Designing a minibinder against a DUF3006 protein

A leucine surrounded by lysines sits near the C-terminus of the target, a DUF3006 domain-containing protein from Bacillales. Its helix forms one side of the binding site, and strands and loops bearing glutamates form the other.

Target sequence: MIRTGKYTVESIENDQVKLLSKEDETIAELLPVESFSFEIKEGDIVSVESNGSESGFEITLLETETNEMKSKVGDLLEKLKNKK

The starting design, a 66-residue minibinder: QNNLKNSKISFTDKGTALLEEVRRLIKEGMTTKEIIDIVLDDIEEAAKHGAALDITVRIIELILAQ

In silico complex, binder last:
């Protein structure tokens, strides 16, 4: 079953969502869009929690963490440009 | 080395290659300014893609820590 942890949405194609583990970049999971109880977008950060049943996991959008990542990248990019 | 031969390569794969390029440039003794001149355009492109933001952070932090 899908490994518990945080994932980033890499792509959404043909109603399939590709998730990349934030803890281990070699781990990718593929889930149908129907697995998500919310509108999923590329770049979203989600938490996957296993509950042991056959349908077996809960997926939560980490909206604050998603927005914080975007802001962090913007700030770092400005620092980089200022060191030119 | 060739960074981008095929536009179908995932953004995380492109980001990983960029990180390794930055590590090589640091090992070669290049200054922070020289490295930025070489890679800034690629970093800005990676920053447009949500799937590549984790690796983009790692790349920028590596350059700034030098």
């Amino acid at each position: 079953m899908i490994r518990t942890g945080k994932y980033t949405v890499e792509s959404i194609e043909n109603d399939q969502v590709k998730l990349l583990s934030k803890e281990d970049e070699t781990i990718a999971e593929l889930l149908p869009v129907e697995s998500f109880s919310f509108e999923i977008k590329e770049g979203d950060i989600v938490s996957v929690e296993s509950n042991g049943s056959e349908s077996g996991f809960e997926i939560t959008l980490l909206e604050t963490e998603t927005n914080e990542m975007k802001s962090k990248v913007g700030d770092l990019l400005e620092k980089l440009k200022n060191k030119k | 080395q060739n960074n981008l031969k095929n536009s179908k390569i995932s953004f995380t794969d492109k980001g990983t290659a960029l990180l390794e390029e930055v590590r090589r440039l640091i090992k070669e003794g290049m200054t922070t300014k020289e490295i930025i001149d070489i890679v800034l355009d690629d970093i800005e492109e990676a920053a447009k893609h949500g799937a590549a933001l984790d690796i983009t952070v790692r790349i920028i932090e590596l350059i700034l820590a030098q």

All structures here are computed, and every shift in affinity is a model's estimate rather than a measurement. Each variant is compared with the parent sequence, the best design up to that point. Changes always refer to binder positions.

The first variant changes T to G at position 12 and T to A at position 32, and is expected to reduce affinity. In helix 1, T12 hydrogen bonds to target E10 and rests against target L20. Glycine reaches E10 through its backbone but has no side chain to cover L20. A new contact between A32 and target K83 apparently does not compensate.

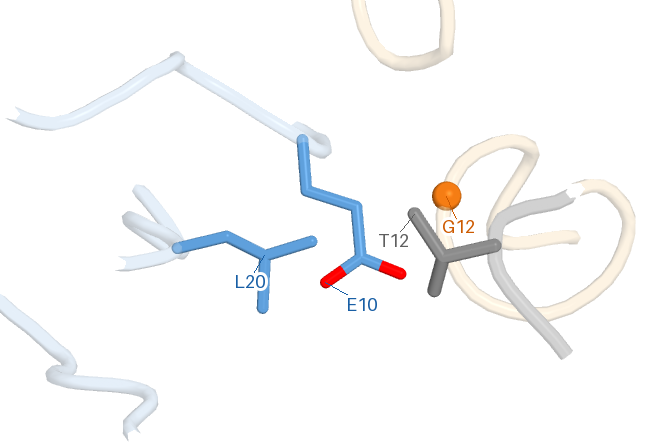
T to G at position 12 beside target E10 and L20, with the old side chain gray, the new one orange and target residues blue. In every panel, a dashed line is a polar contact in that particular model; the text follows the consensus of the predictions, so the two can differ.

Changing T to R at position 16 is expected to enhance affinity. This helix 1 threonine has no lasting contact with the target, whereas the long, positive arginine forms a salt bridge with target E25. The added reach probably explains the gain, and R16 enters the parent sequence.

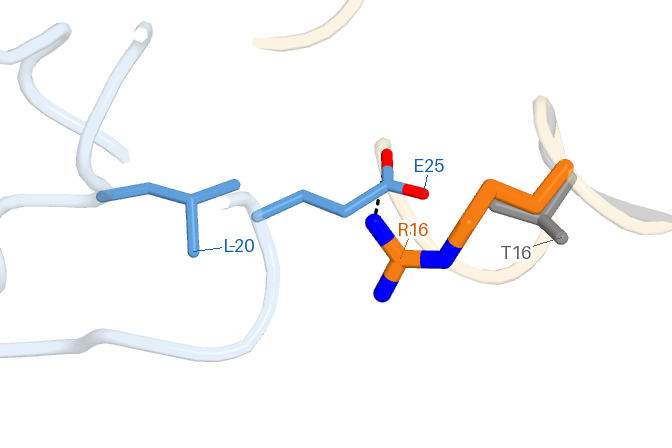
T to R at position 16, with target L20 and E25.

With I to Q at position 36 and G to N at position 50, affinity is expected to fall. I36, in helix 2, lies against target L80, K83 and K84, and the polar glutamine retains only L80. Isoleucine may better suit the leucine and the lysines' hydrocarbon stems, although N50, now against target G43, could share the blame.

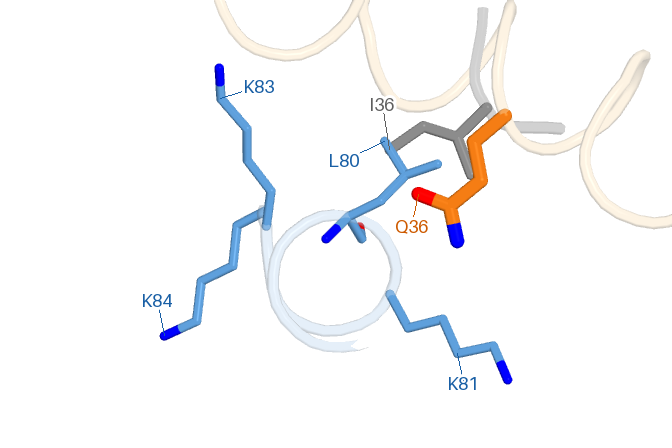
I to Q at position 36, with target L80, K81, K83 and K84.

A large drop in affinity is expected from A to R at position 47 with D to V at position 54. The arginine puts a charge against hydrophobic target V73 and L77, which alanine only grazes. In helix 3, valine cannot keep the salt bridge from D54 to target K22. The bridge from R16 to target E25 also disappears, as does some helix 2 packing.

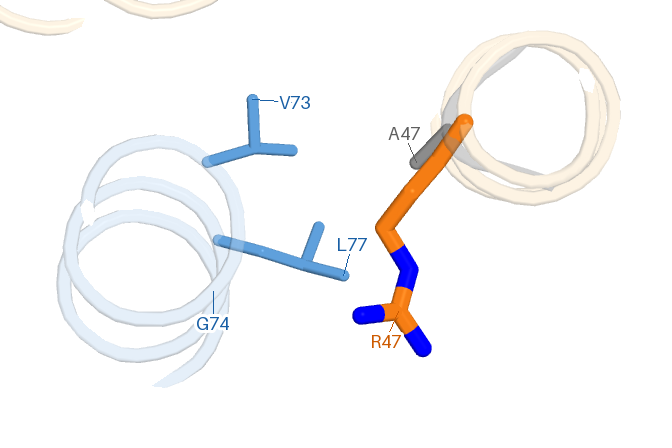
A to R at position 47, with target V73, G74 and L77.

Pairing I to W at position 36 with D to R at position 54 is also expected to reduce affinity sharply. R54 gains a salt bridge to target E25 and hydrogen bonds to the target backbone. W36 keeps target L80 but trades K83 and K84 for L77 and K81, while binder L40, I43 and E44 lose packing. The bulky ring may displace its neighbors.

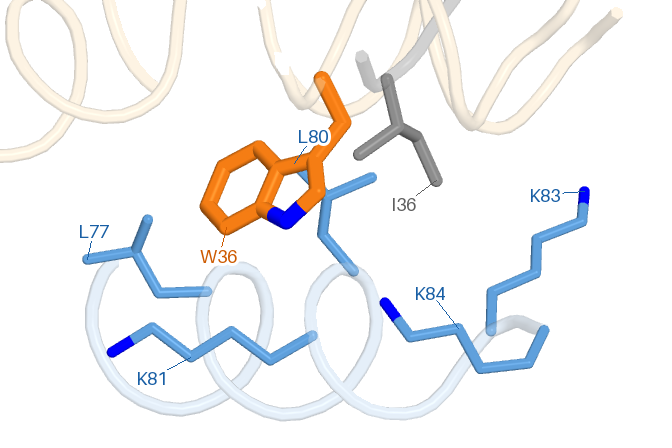
I to W at position 36, with target L77, L80, K81, K83 and K84.

The next variant, L to D at position 40 with R to N at position 58, is expected to lower affinity. L40 lies along target K81 and K84, and aspartate exchanges that packing for a salt bridge to K84. The short N58 loses arginine's bridge to target E25. The new ion pair seems insufficient to cover these losses.

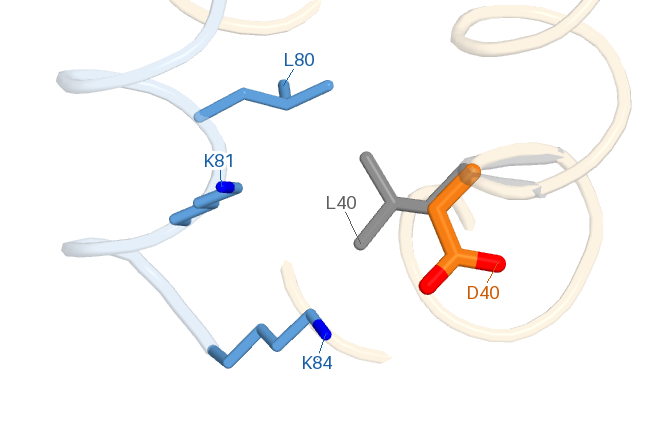
L to D at position 40, with target L80, K81 and K84.

Combining E to Q at position 44, I to V at position 60 and L to W at position 64 is expected to reduce affinity greatly. Neutral Q44 gives up the salt bridge to target K81, and the smaller V60 holds target L76 and L80 but loses L77. W64 adds target K79, yet binder I36, I43 and E61 shed contacts, suggesting a poorer fit along the target helix.

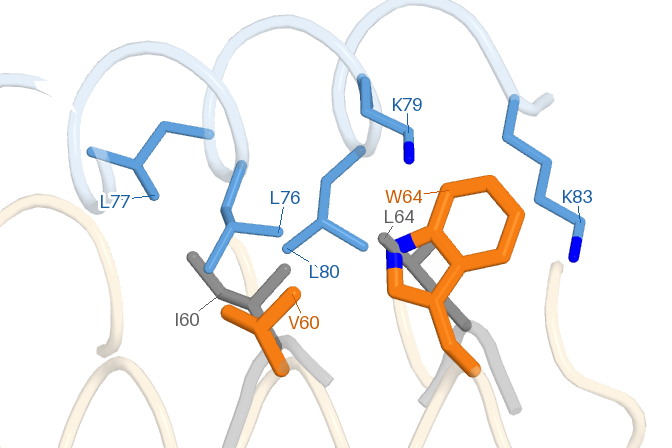
L to W at position 64 and I to V at position 60, with target L76, L77, K79, L80 and K83.

Affinity is expected to rise with K to G at position 8, A to S at position 51 and V to A at position 57. Serine keeps alanine's contacts with target E10 and E42 and adds side-chain and backbone hydrogen bonds to E42, which binder G50 now bonds to as well. These bonds may outweigh the loss of K8's salt bridge to target E13 and V57's packing against target K72 and L76. All three changes are carried forward.

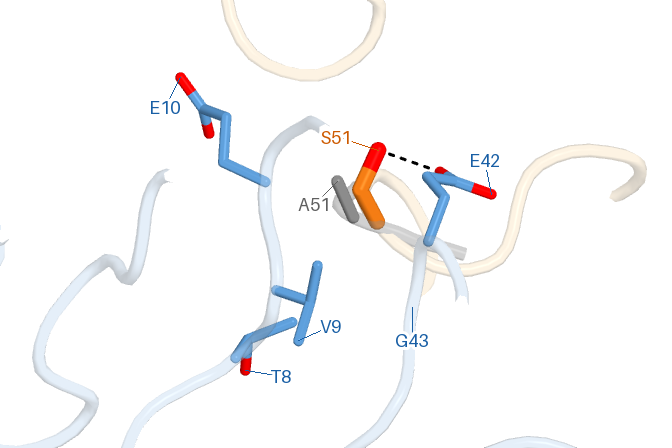
A to S at position 51, with target T8, V9, E10, E42 and G43.

Changing K to F at position 5, I to R at position 38 and G to S at position 50 is expected to cost much affinity. Neither position 5 nor 38 engages the target, before or after. S50 loses glycine's backbone hydrogen bond to target E42, and binder S51 lets go of E42 too. A side chain at position 50 may disturb this close approach.

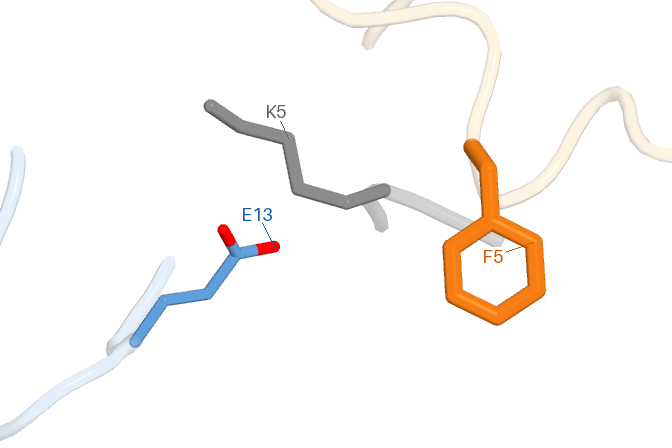
K to F at position 5, with target E13.

Together, L to E at position 19 and D to Q at position 54 are expected to enhance affinity. Neither residue at position 19 contacts the target. Q54 replaces the salt bridge to target K22 with hydrogen bonds to K22, its backbone and target E25, plausibly because a neutral amide can both donate and accept. Binder R16 now bonds to the backbone of E25. The parent sequence takes both changes.

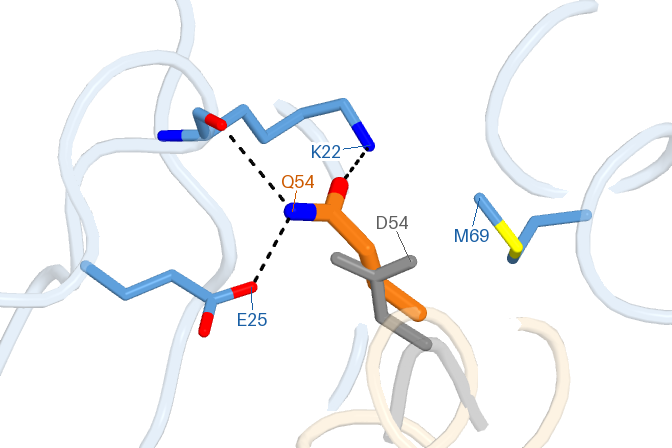
D to Q at position 54, with target K22, E25 and M69.

For G to R at position 50 with S to I at position 51, the expected loss of affinity is large. Where glycine merely skims the surface, arginine brings a positive charge near target K70. Isoleucine still meets target E10, but has no hydroxyl and loses all contact with target E42. Repulsion and lost hydrogen bonds may both contribute.

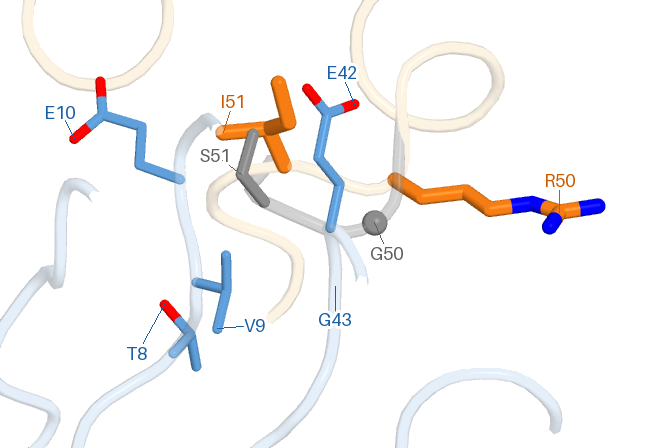
S to I at position 51 and G to R at position 50, with target T8, V9, E10, E42 and G43.

Changing E to A at position 20 is expected to leave affinity about the same. Neither side chain at this helix 1 position engages the target, so there is little at the interface to gain or lose.

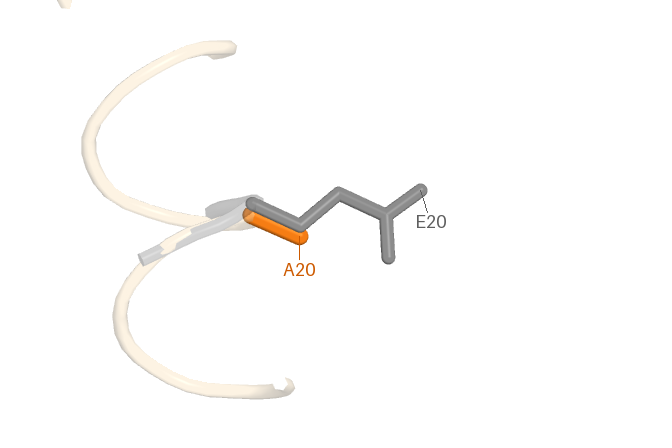
E to A at position 20, with no target residue close enough to draw.

Little difference in affinity is expected from R to M at position 16 with I to M at position 63. M16 leans on target E25 in place of arginine's hydrogen bond to its backbone, and M63 covers target L80 as isoleucine does. In this parent sequence, position 16 may need reach more than charge. Neither change is kept.

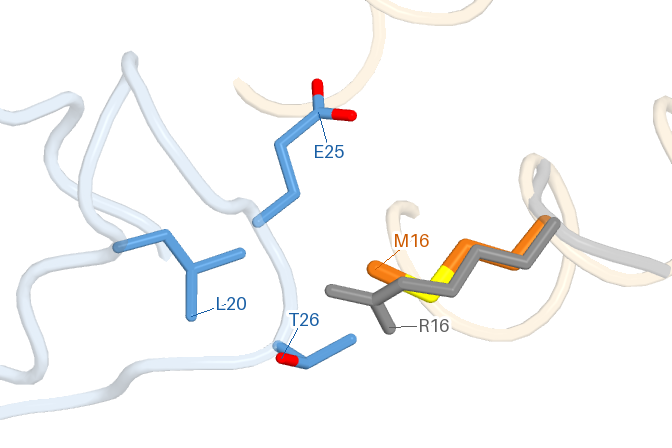
R to M at position 16, with target L20, E25 and T26.

A variant with E to R at position 44, S to E at position 51 and L to F at position 53 is expected to reduce affinity severely. R44 loses the salt bridge to target K81, and E51 loses the hydrogen bonds to target E42. Each now shares its former partner's charge, a likely source of the decline. F53 meets the same target residues as leucine: M69, K70 and V73.

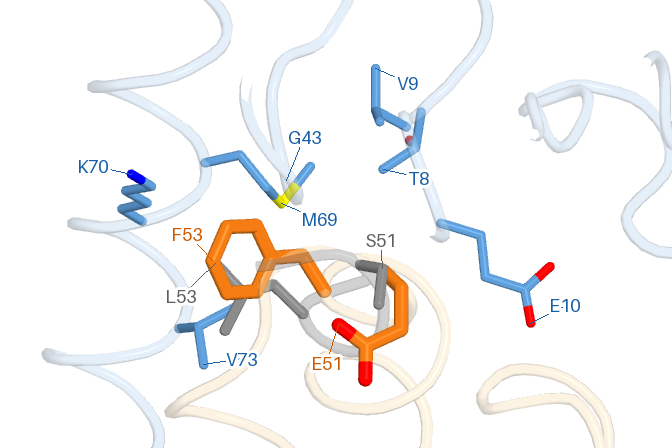
S to E at position 51 and L to F at position 53, with target T8, V9, E10, G43, M69, K70 and V73.

On its own, Q to N at position 54 is expected to reduce affinity. Asparagine has the same amide on a chain one carbon shorter, and the hydrogen bonds to target K22 and E25 vanish. Although binder R16 regains its salt bridge to E25, glutamine's length appears to matter more.

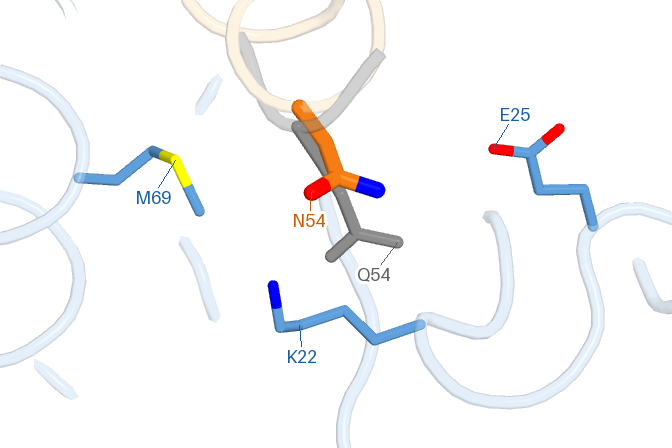
Q to N at position 54, with target K22, E25 and M69.

Weaker binding is expected from S to D at position 10, R to K at position 16 and Q to D at position 54. Binder S10, in a loop, hydrogen bonds to target E10, while the like-charged aspartate hardly reaches it. K16 touches target E25 without arginine's hydrogen bond. D54 restores the salt bridge to target K22 at the expense of glutamine's hydrogen bonds. Any of these could contribute.

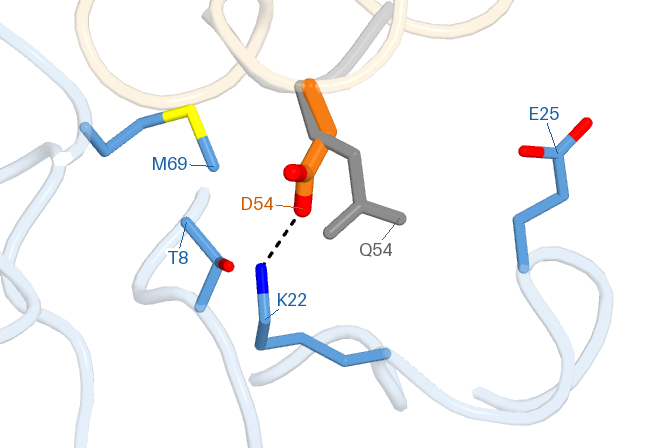
Q to D at position 54, with target T8, K22, E25 and M69.

Changing E to R at position 61 is expected to have little effect on affinity. Both residues lie against target L76, but a salt bridge to target K72 gives way to neighboring positive charges. The contacts do not explain this tolerance, and E61 stays.

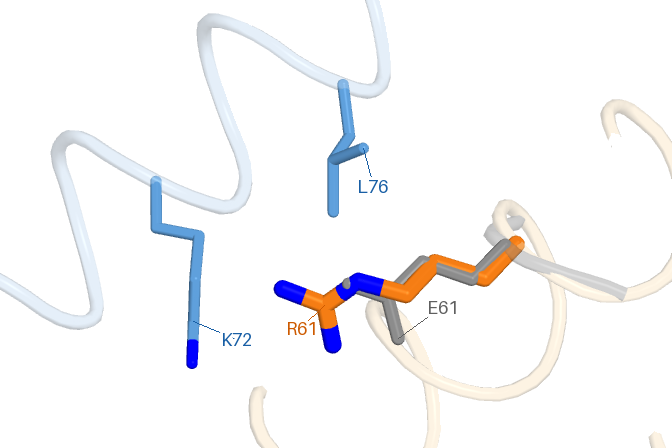
E to R at position 61, with target K72 and L76.

The best design overall carries G8, R16, E19, S51, Q54 and A57. Its interface is modelled with confidence, and its predicted affinity is far higher than that of the starting design.

Final sequence: QNNLKNSGISFTDKGRALEEEVRRLIKEGMTTKEIIDIVLDDIEEAAKHGSALQITARIIELILAQ

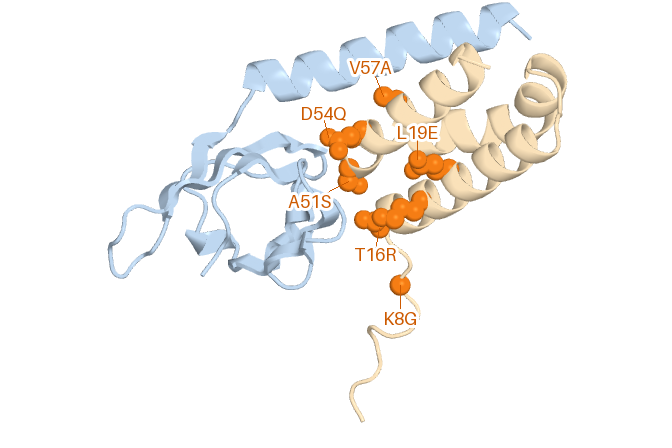
The final complex, with the target pale blue, the binder pale orange and side chains that differ from the start as orange spheres.

Along the target helix, the predictions favor a hydrophobic face: binder I36, L40, I43, L53, I60, I63 and L64 cover target V73, L76, L77, L80 and the nearby lysines, while binder E44 pairs with target K81. Across the strands and loops, they favor hydrogen bonding, with binder S10 and T12 at target E10, and binder S51, next to G50, at target E42. Glutamine at position 54 spans target K22 and E25, and arginine at 58 and a long side chain at 16 also reach E25.

The predictions disfavor shortening Q54. Less certainly, since these changes are tested only in combination, they disfavor replacing G50, tryptophan at 36 or 64, polar residues at 36 or 40, arginine at 44 or 47, and acids at 10 or 51, next to the target's glutamates.